# Fitting a nanobody to a helical surface of cytochrome c

A protein surface that mixes charged and hydrophobic side chains sets a binder two tasks: covering the nonpolar groups, and supplying partners for the polar groups that lose water in the process. The helical site considered here, on cytochrome c from Hydrogenimonas, poses this problem to a 122-residue nanobody. Nothing has been assayed, so all structures and effects on binding are a model's predictions.

Target sequence: MKKIVLTMLIMTGLLCAESYTKADRIKDMHKMAGGMKLIQNGFLYRCPEHSCLIDGAERILGVVKTLETQEMKDFLPEDQKYAYKFGQKSARMIELYAKDLIDSAKSNNMDDALEDYNQILRQCASCHLRLRK

Starting nanobody: QVQLQESGGGSVQAGGSLKLSCAASGRTISGFVIGWFRQAPGQDREFVATISHRGSTVYADSVKGRFTISRDNAKNTGYLQMNSLKPEDTAVYYCAALLPPDGDTFELKWYWGQGTQVTVSS

Predicted complex (target, then binder):
Amino acid sequence: MKKIVLTMLIMTGLLCAESYTKADRIKDMHKMAGGMKLIQNGFLYRCPEHSCLIDGAERILGVVKTLETQEMKDFLPEDQKYAYKFGQKSARMIELYAKDLIDSAKSNNMDDALEDYNQILRQCASCHLRLRK
Amino acid sequence: QVQLQESGGGSVQAGGSLKLSCAASGRTISGFVIGWFRQAPGQDREFVATISHRGSTVYADSVKGRFTISRDNAKNTGYLQMNSLKPEDTAVYYCAALLPPDGDTFELKWYWGQGTQVTVSS
Repeated sequence: MKKIVLTMLIMTGLLCAESYTKADRIKDMHKMAGGMKLIQNGFLYRCPEHSCLIDGAERILGVVKTLETQEMKDFLPEDQKYAYKFGQKSARMIELYAKDLIDSAKSNNMDDALEDYNQILRQCASCHLRLRK
Repeated sequence: QVQLQESGGGSVQAGGSLKLSCAASGRTISGFVIGWFRQAPGQDREFVATISHRGSTVYADSVKGRFTISRDNAKNTGYLQMNSLKPEDTAVYYCAALLPPDGDTFELKWYWGQGTQVTVSS
């Protein structure tokens, strides 16, 4: 009997980087789009306790952290200085507004919730309309 | 239109604390997002923390749990409380502010302070 030890977990931080592939980015962008659609439906239909807004924003929060650290080279121009940093900054702003949206929806402050959604969409557009290659 | 001035930097031993302030003038910043960034010599400027006009926050992983961003809109000032400081926190710290756009524009205008030095000794 002897159990031992649970393993020593290796420091997987050295893995460095599982490469963030184009397929990973597309999958994450589909998750973002699904969250945005759920939020939109929360304004157009009556979800109990604003659950569509809250669930949509939580889906965005579940993936946006990954985007804050990725360069997305298949999507953003590699030859523009600082384009990657701008995309990462936009992802942080999306996280900030998604947290605000959840709070607004839970407080039944729907004017604020709509503005929070509008600001999330503006961040999406800042990369998709102005930066993508 | 908005001028930002950081203060509160200085030298401290590892494990110590500092509180940075970002005083704004020119207009009130109550509707702005406030952020803190830092730049060590030879490195790119890196994100530290942001706070929305309603108080939601986002932190870089490297500072989460040790740093706290806050704001006092009545004093037109943002703050960064830095605890458990490490030598790798040594950098020039910049305050930044963004007025969220409205209307038809997608342009984002960030206003930046001049920076304050933080030095953490072993």

Numbering is sequential along each chain and follows no antibody scheme. In the starting model, the target's M93 and L96 meet side chains from the nanobody's three binding loops. CDR2 also faces the target's D100, D112 and D116, while CDR3 runs past its Q119 and R122. Each mutant is compared with the reference, the best design up to that point, beginning with the starting nanobody.

## CDR1 and CDR2 at the hydrophobic patch

The first mutant carries S52R/Y59H, both in CDR2, and its predicted engagement of the target wanes sharply. In the reference, S52 rests against the target's L96 and hydrogen-bonds to its D100, while Y59 only grazes target K65. The mutant cannot be placed reliably, so its contacts are unknown. Arginine may be too large for the serine's space, even with an acid nearby, but the two substitutions cannot be judged separately.

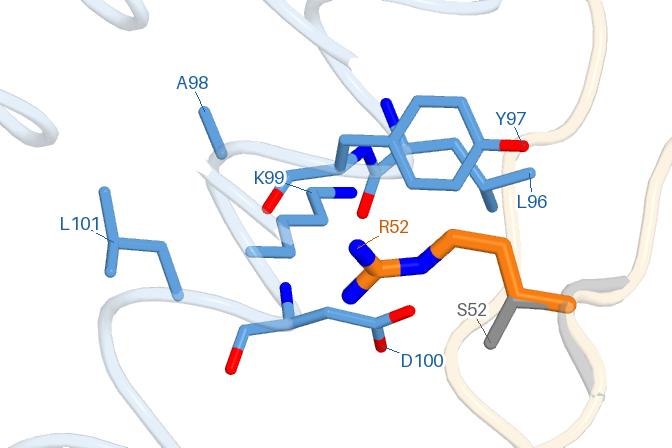
S52R is overlaid on the reference pose near target L96, K99 and D100, with the old side chain gray, the new one orange and target residues blue. The close-ups each come from a single predicted structure, whose polar contacts are dashed; only those that persist from model to model count as bonds in the text.

The affinity of V33W/R54H is estimated to be far lower than that of the reference. V33, in CDR1, lies against the target's M93 and L96, and R54 forms salt bridges with its D100, D112 and D116. No dependable binding geometry emerges for the mutant. Tryptophan could crowd the patch, and the shorter, mostly neutral histidine could give up the salt bridges. Either might account for the loss.

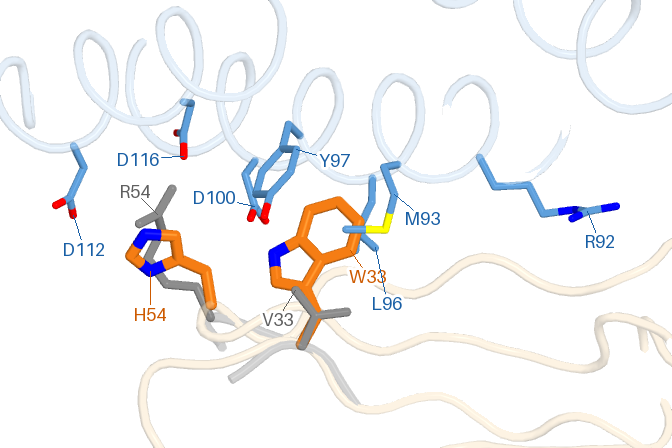
V33W/R54H is overlaid on the reference pose beside target M93, L96, D100, D112 and D116.

After V33I/V58S, computed binding is greatly reduced, and the nanobody's position is uncertain. In the reference, both valines touch the target's L96, with V58 also contacting its E95. Serine removes nonpolar surface and isoleucine adds bulk, but this pair alone does not show which matters.

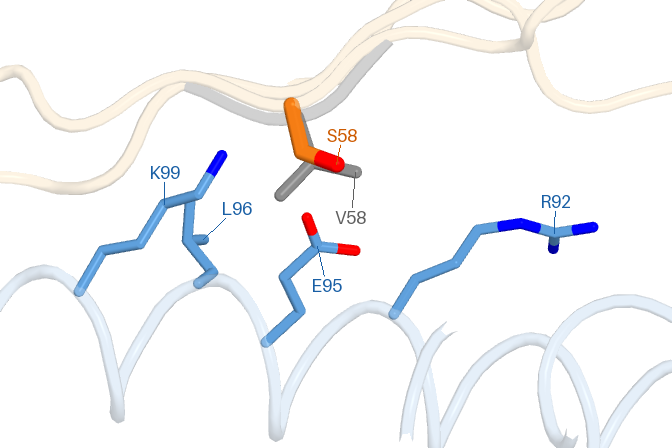
V58S is overlaid on the reference pose among target R92, E95, L96 and K99.

Next comes V33I alone, and predicted affinity worsens greatly. The valine's fit against target M93 and L96 gives way to a complex that cannot be modelled with confidence. One added methylene group is therefore enough to upset the starting design, and the effect of V58S remains unknown.

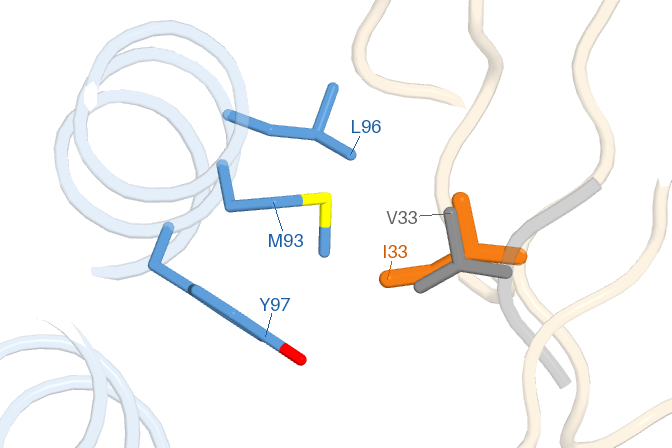
V33I is shown with target M93, L96 and Y97.

## CDR3, the acidic cluster and the neighboring patch

With D102T in CDR3, the modelled complex is likely tighter than the reference complex. Aspartate and threonine both make only glancing contact with the target's R122, so the contacts do not explain the gain. D102T is carried forward in the new reference.

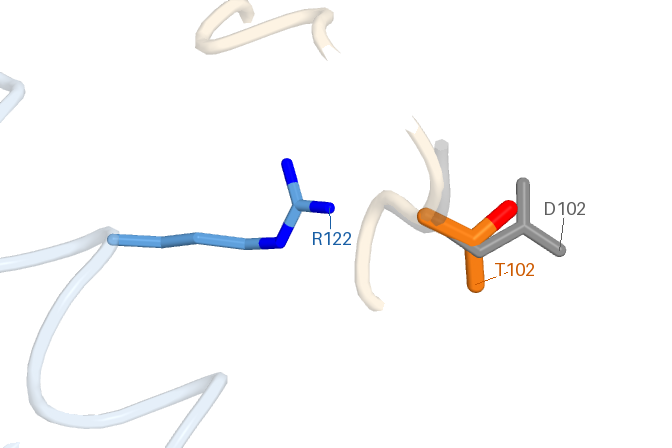
D102T is shown beside target R122.

For R54Y/T105S, predicted engagement falls steeply. In the reference, R54 pairs with the target's aspartate cluster and hydrogen-bonds to its S104, while T105 makes a backbone hydrogen bond to target R122. The mutant has no trustworthy placement. Since serine could in principle keep a backbone bond, the lost positive charge is the more plausible cause, although it is not isolated here.

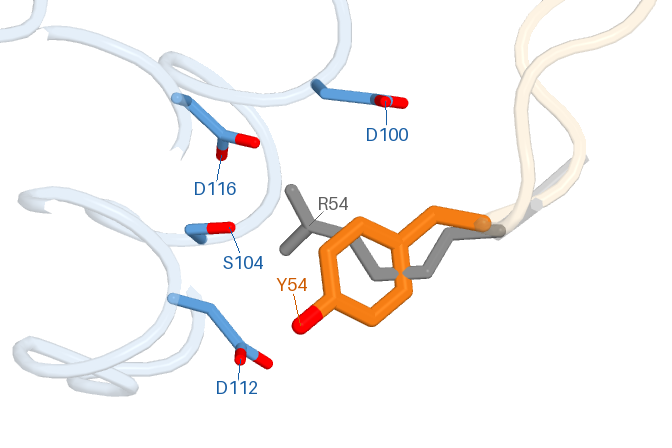
R54Y is overlaid on the reference pose near target D100, S104, D112 and D116.

When V33I is made in the D102T background, its estimated affinity is close to that of the reference. Isoleucine keeps the valine's contacts with target M93 and L96 and also reaches Y97, without evident benefit, so valine stays. The contrast with the earlier V33I mutant shows that a substitution's predicted effect can depend on the rest of the sequence.

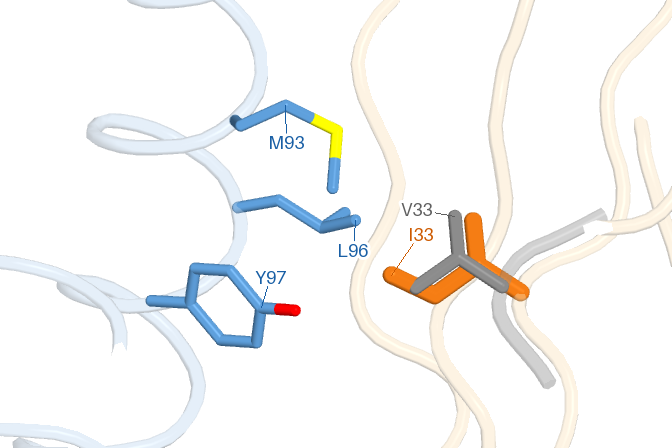
V33I is shown in the D102T background with target M93, L96 and Y97.

Binding after P101V is predicted to be much reduced. P101, in CDR3, makes a backbone hydrogen bond to the target's Q119, whereas the valine mutant finds no well-defined position. Proline restricts backbone rotation, so it may hold the loop in a shape suited to the target helix.

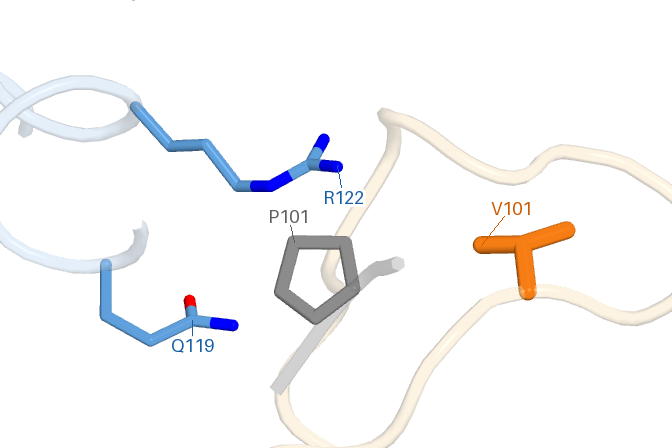
P101V is overlaid on the reference pose beside target Q119 and R122.

The next substitution is S56R, in CDR2, and computed affinity drops sharply. The serine hydroxyl hydrogen-bonds to the target's D100, but no reliable contacts can be assigned to arginine. Although its charge complements aspartate, its long side chain may be unable to reproduce this close polar contact.

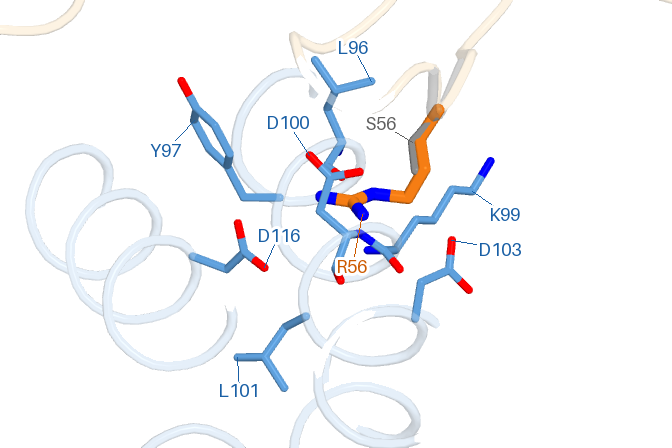
S56R is overlaid on the reference pose near target L96, K99, D100 and D103.

## Along the helix bearing the target's K89 and R92

The complex bearing T50Q, in CDR2, is predicted to be tighter than that of the reference. Threonine scarcely reaches the target's L96. The longer glutamine lies against it and hydrogen-bonds to the backbone of target R92. These gains appear to outweigh a lost contact between binder V33 and target M93, and T50Q joins D102T in the reference.

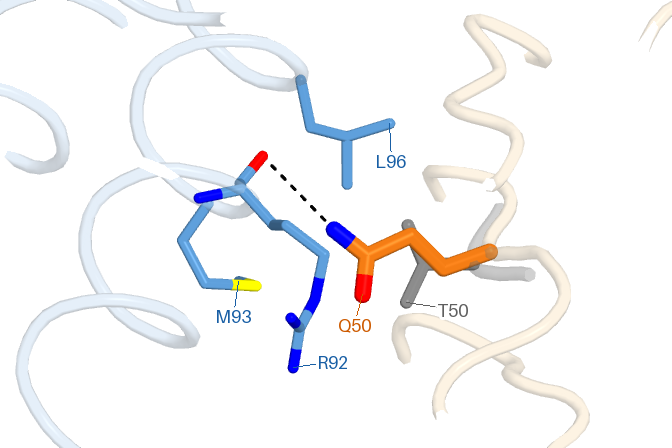
T50Q is shown with target R92, M93 and L96.

With F106H/L108E in CDR3, predicted engagement intensifies greatly. F106 lies against the target's A125, S126 and R130, whereas histidine only brushes R130. L108 makes marginal contact with target S90, M93 and Q123, whereas glutamate forms a salt bridge with target K89 and a hydrogen bond to Q123. Elsewhere, binder V33 and W110 regain contact with target M93, while binder L98 loosens from it.

Replacing a poorly packed leucine with a charged group that finds partners is a plausible source of the gain, but neither substitution is tested alone. Both enter the reference.

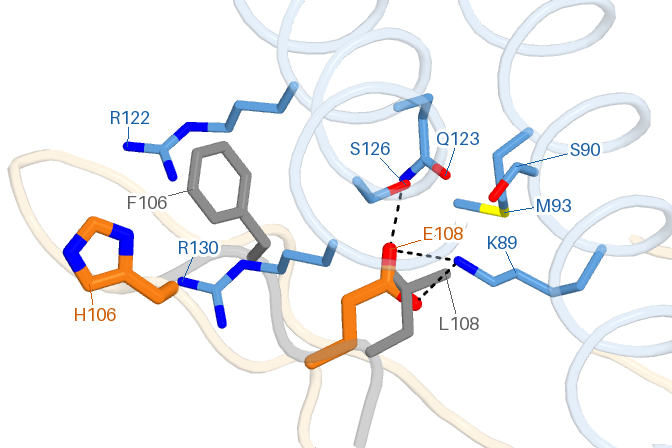
F106H/L108E is shown with target K89, M93, Q123, S126 and R130.

## Around the target's M93, D100 and R122

In this background, V33I has an estimated affinity close to that of the reference. Isoleucine again adds target Y97 to the contacts with M93 and L96, but binder W110 loses its contact with M93. The changes may offset each other, and valine is retained.

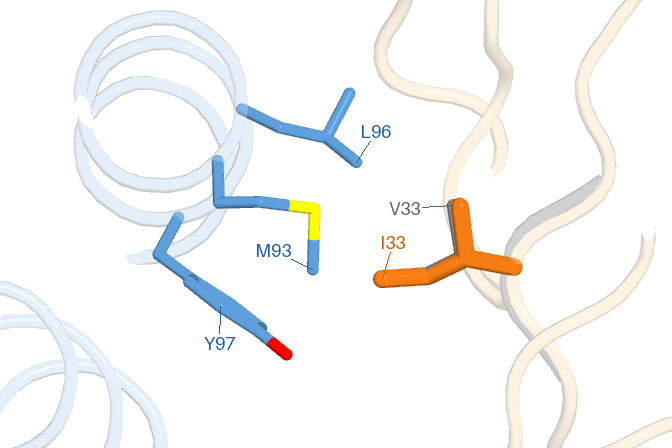
V33I is shown in the updated background beside target M93, L96 and Y97.

After S56K, modelled binding is greatly reduced. The serine that hydrogen-bonds to target D100 is gone, and the mutant cannot be positioned with confidence. Lysine thus behaves like arginine. Both remove the small hydroxyl side chain, and both might also be repelled by the target's nearby K99.

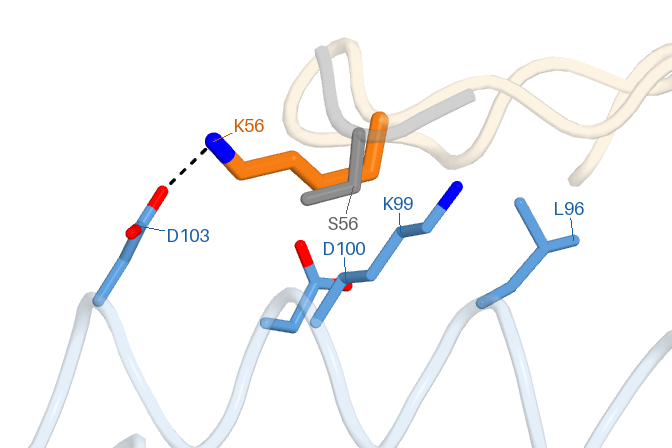
S56K is shown with target L96, K99, D100 and D103.

The next mutant carries G103R, and predicted affinity is maintained. Glycine makes a backbone hydrogen bond to target R122, which the new arginine merely skims, and binder T105 loses its backbone bond to R122 as well. Meanwhile, binder P101 settles against R122, binder L98 meets target M93, and binder W110 shifts from M93 to target K89. The loop seems to trade hydrogen bonds for packing, and the reference keeps glycine.

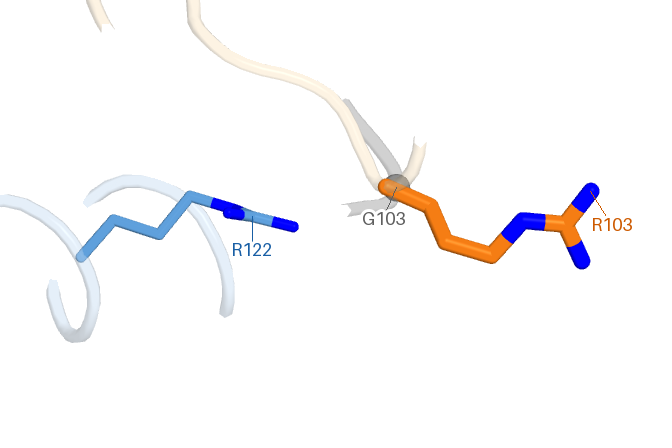
G103R is shown beside target R122.

With L98P in CDR3, the complex is expected to be looser than the reference complex. Leucine touches the target's M93 only lightly, and proline makes no persistent contact. The binder also loses the salt bridges from D44 to target K81 and from R54 to target D100, along with the backbone bond from P101 to target Q119.

New contacts from V33 to target Y97 and from Q50 to target R92, and a salt bridge from E107 to target R130, apparently do not compensate. Such scattered changes suggest that proline alters the loop and shifts how the nanobody sits. Leucine stays.

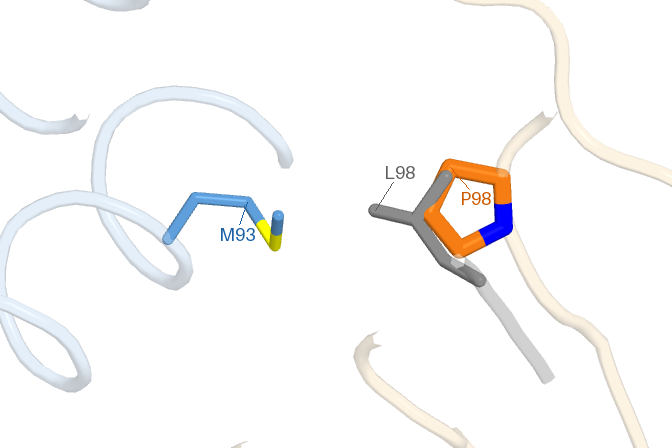
L98P is shown beside target M93.

Predicted engagement by S56I/P101N wanes sharply. Isoleucine exchanges the serine's hydrogen bond for packing against target L96, K99, D100 and D103, while asparagine preserves the backbone bond to target Q119. Binder T57 loses its backbone bond to target K99, and binder L98 gains contact with target M93. Covering charged groups with a nonpolar side chain may be costly, but so may removing the proline, and the two effects cannot be separated.

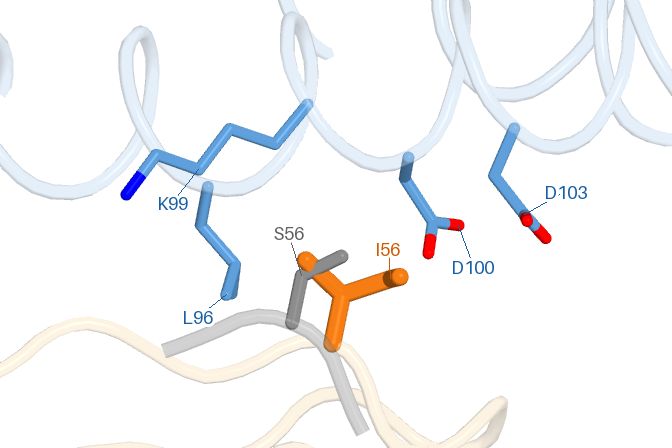
S56I is shown with target L96, K99, D100 and D103.

## The interface as a whole

The best design carries T50Q/D102T/F106H/L108E. It is predicted to bind far better than the starting nanobody, and its interface is modelled with confidence.

Final nanobody: QVQLQESGGGSVQAGGSLKLSCAASGRTISGFVIGWFRQAPGQDREFVAQISHRGSTVYADSVKGRFTISRDNAKNTGYLQMNSLKPEDTAVYYCAALLPPTGDTHEEKWYWGQGTQVTVSS

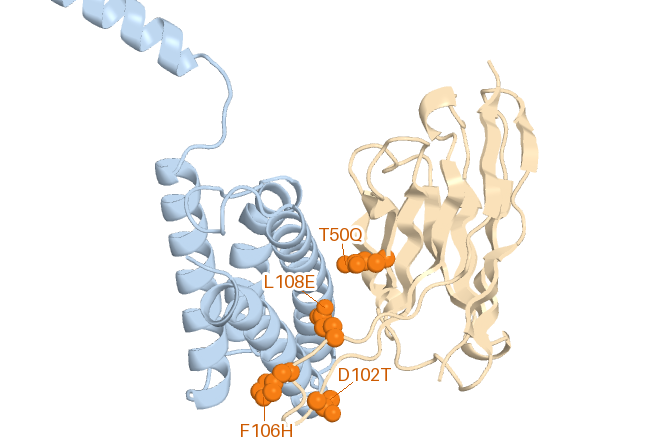
The final complex is shown with the target pale blue, the binder pale orange and the side chains that differ from the start as orange spheres.

The predictions favor a binder that covers the target's M93 and L96 with nonpolar side chains, here V33, V58 and W110, and surrounds them with polar partners. Glutamine at binder position 50 has the reach to touch L96 and bond to the target backbone. The target's acidic cluster is matched by the binder's positive R54 and the small hydroxyl side chains of S52 and S56. In the framework, F47 rests on target R92, while D44 and D61 pair with target K81 and K65, respectively.

In CDR3, the predictions favor proline at 101, threonine at 102, and histidine at 106 together with a glutamate at 108 that meets target K89 and Q123. Binder positions 101, 103 and 105 make backbone hydrogen bonds, although 103 also tolerates arginine.

The models disfavor long cationic side chains at binder position 56, proline at 98 and valine at 101, and extra bulk at 33 is neutral at best. Replacements of S52 and R54 also fare badly, though only tested alongside other substitutions. On this surface, a nearby opposite charge or added packing does not by itself improve predicted binding: the side chain must also suit the available space and the polar groups it covers.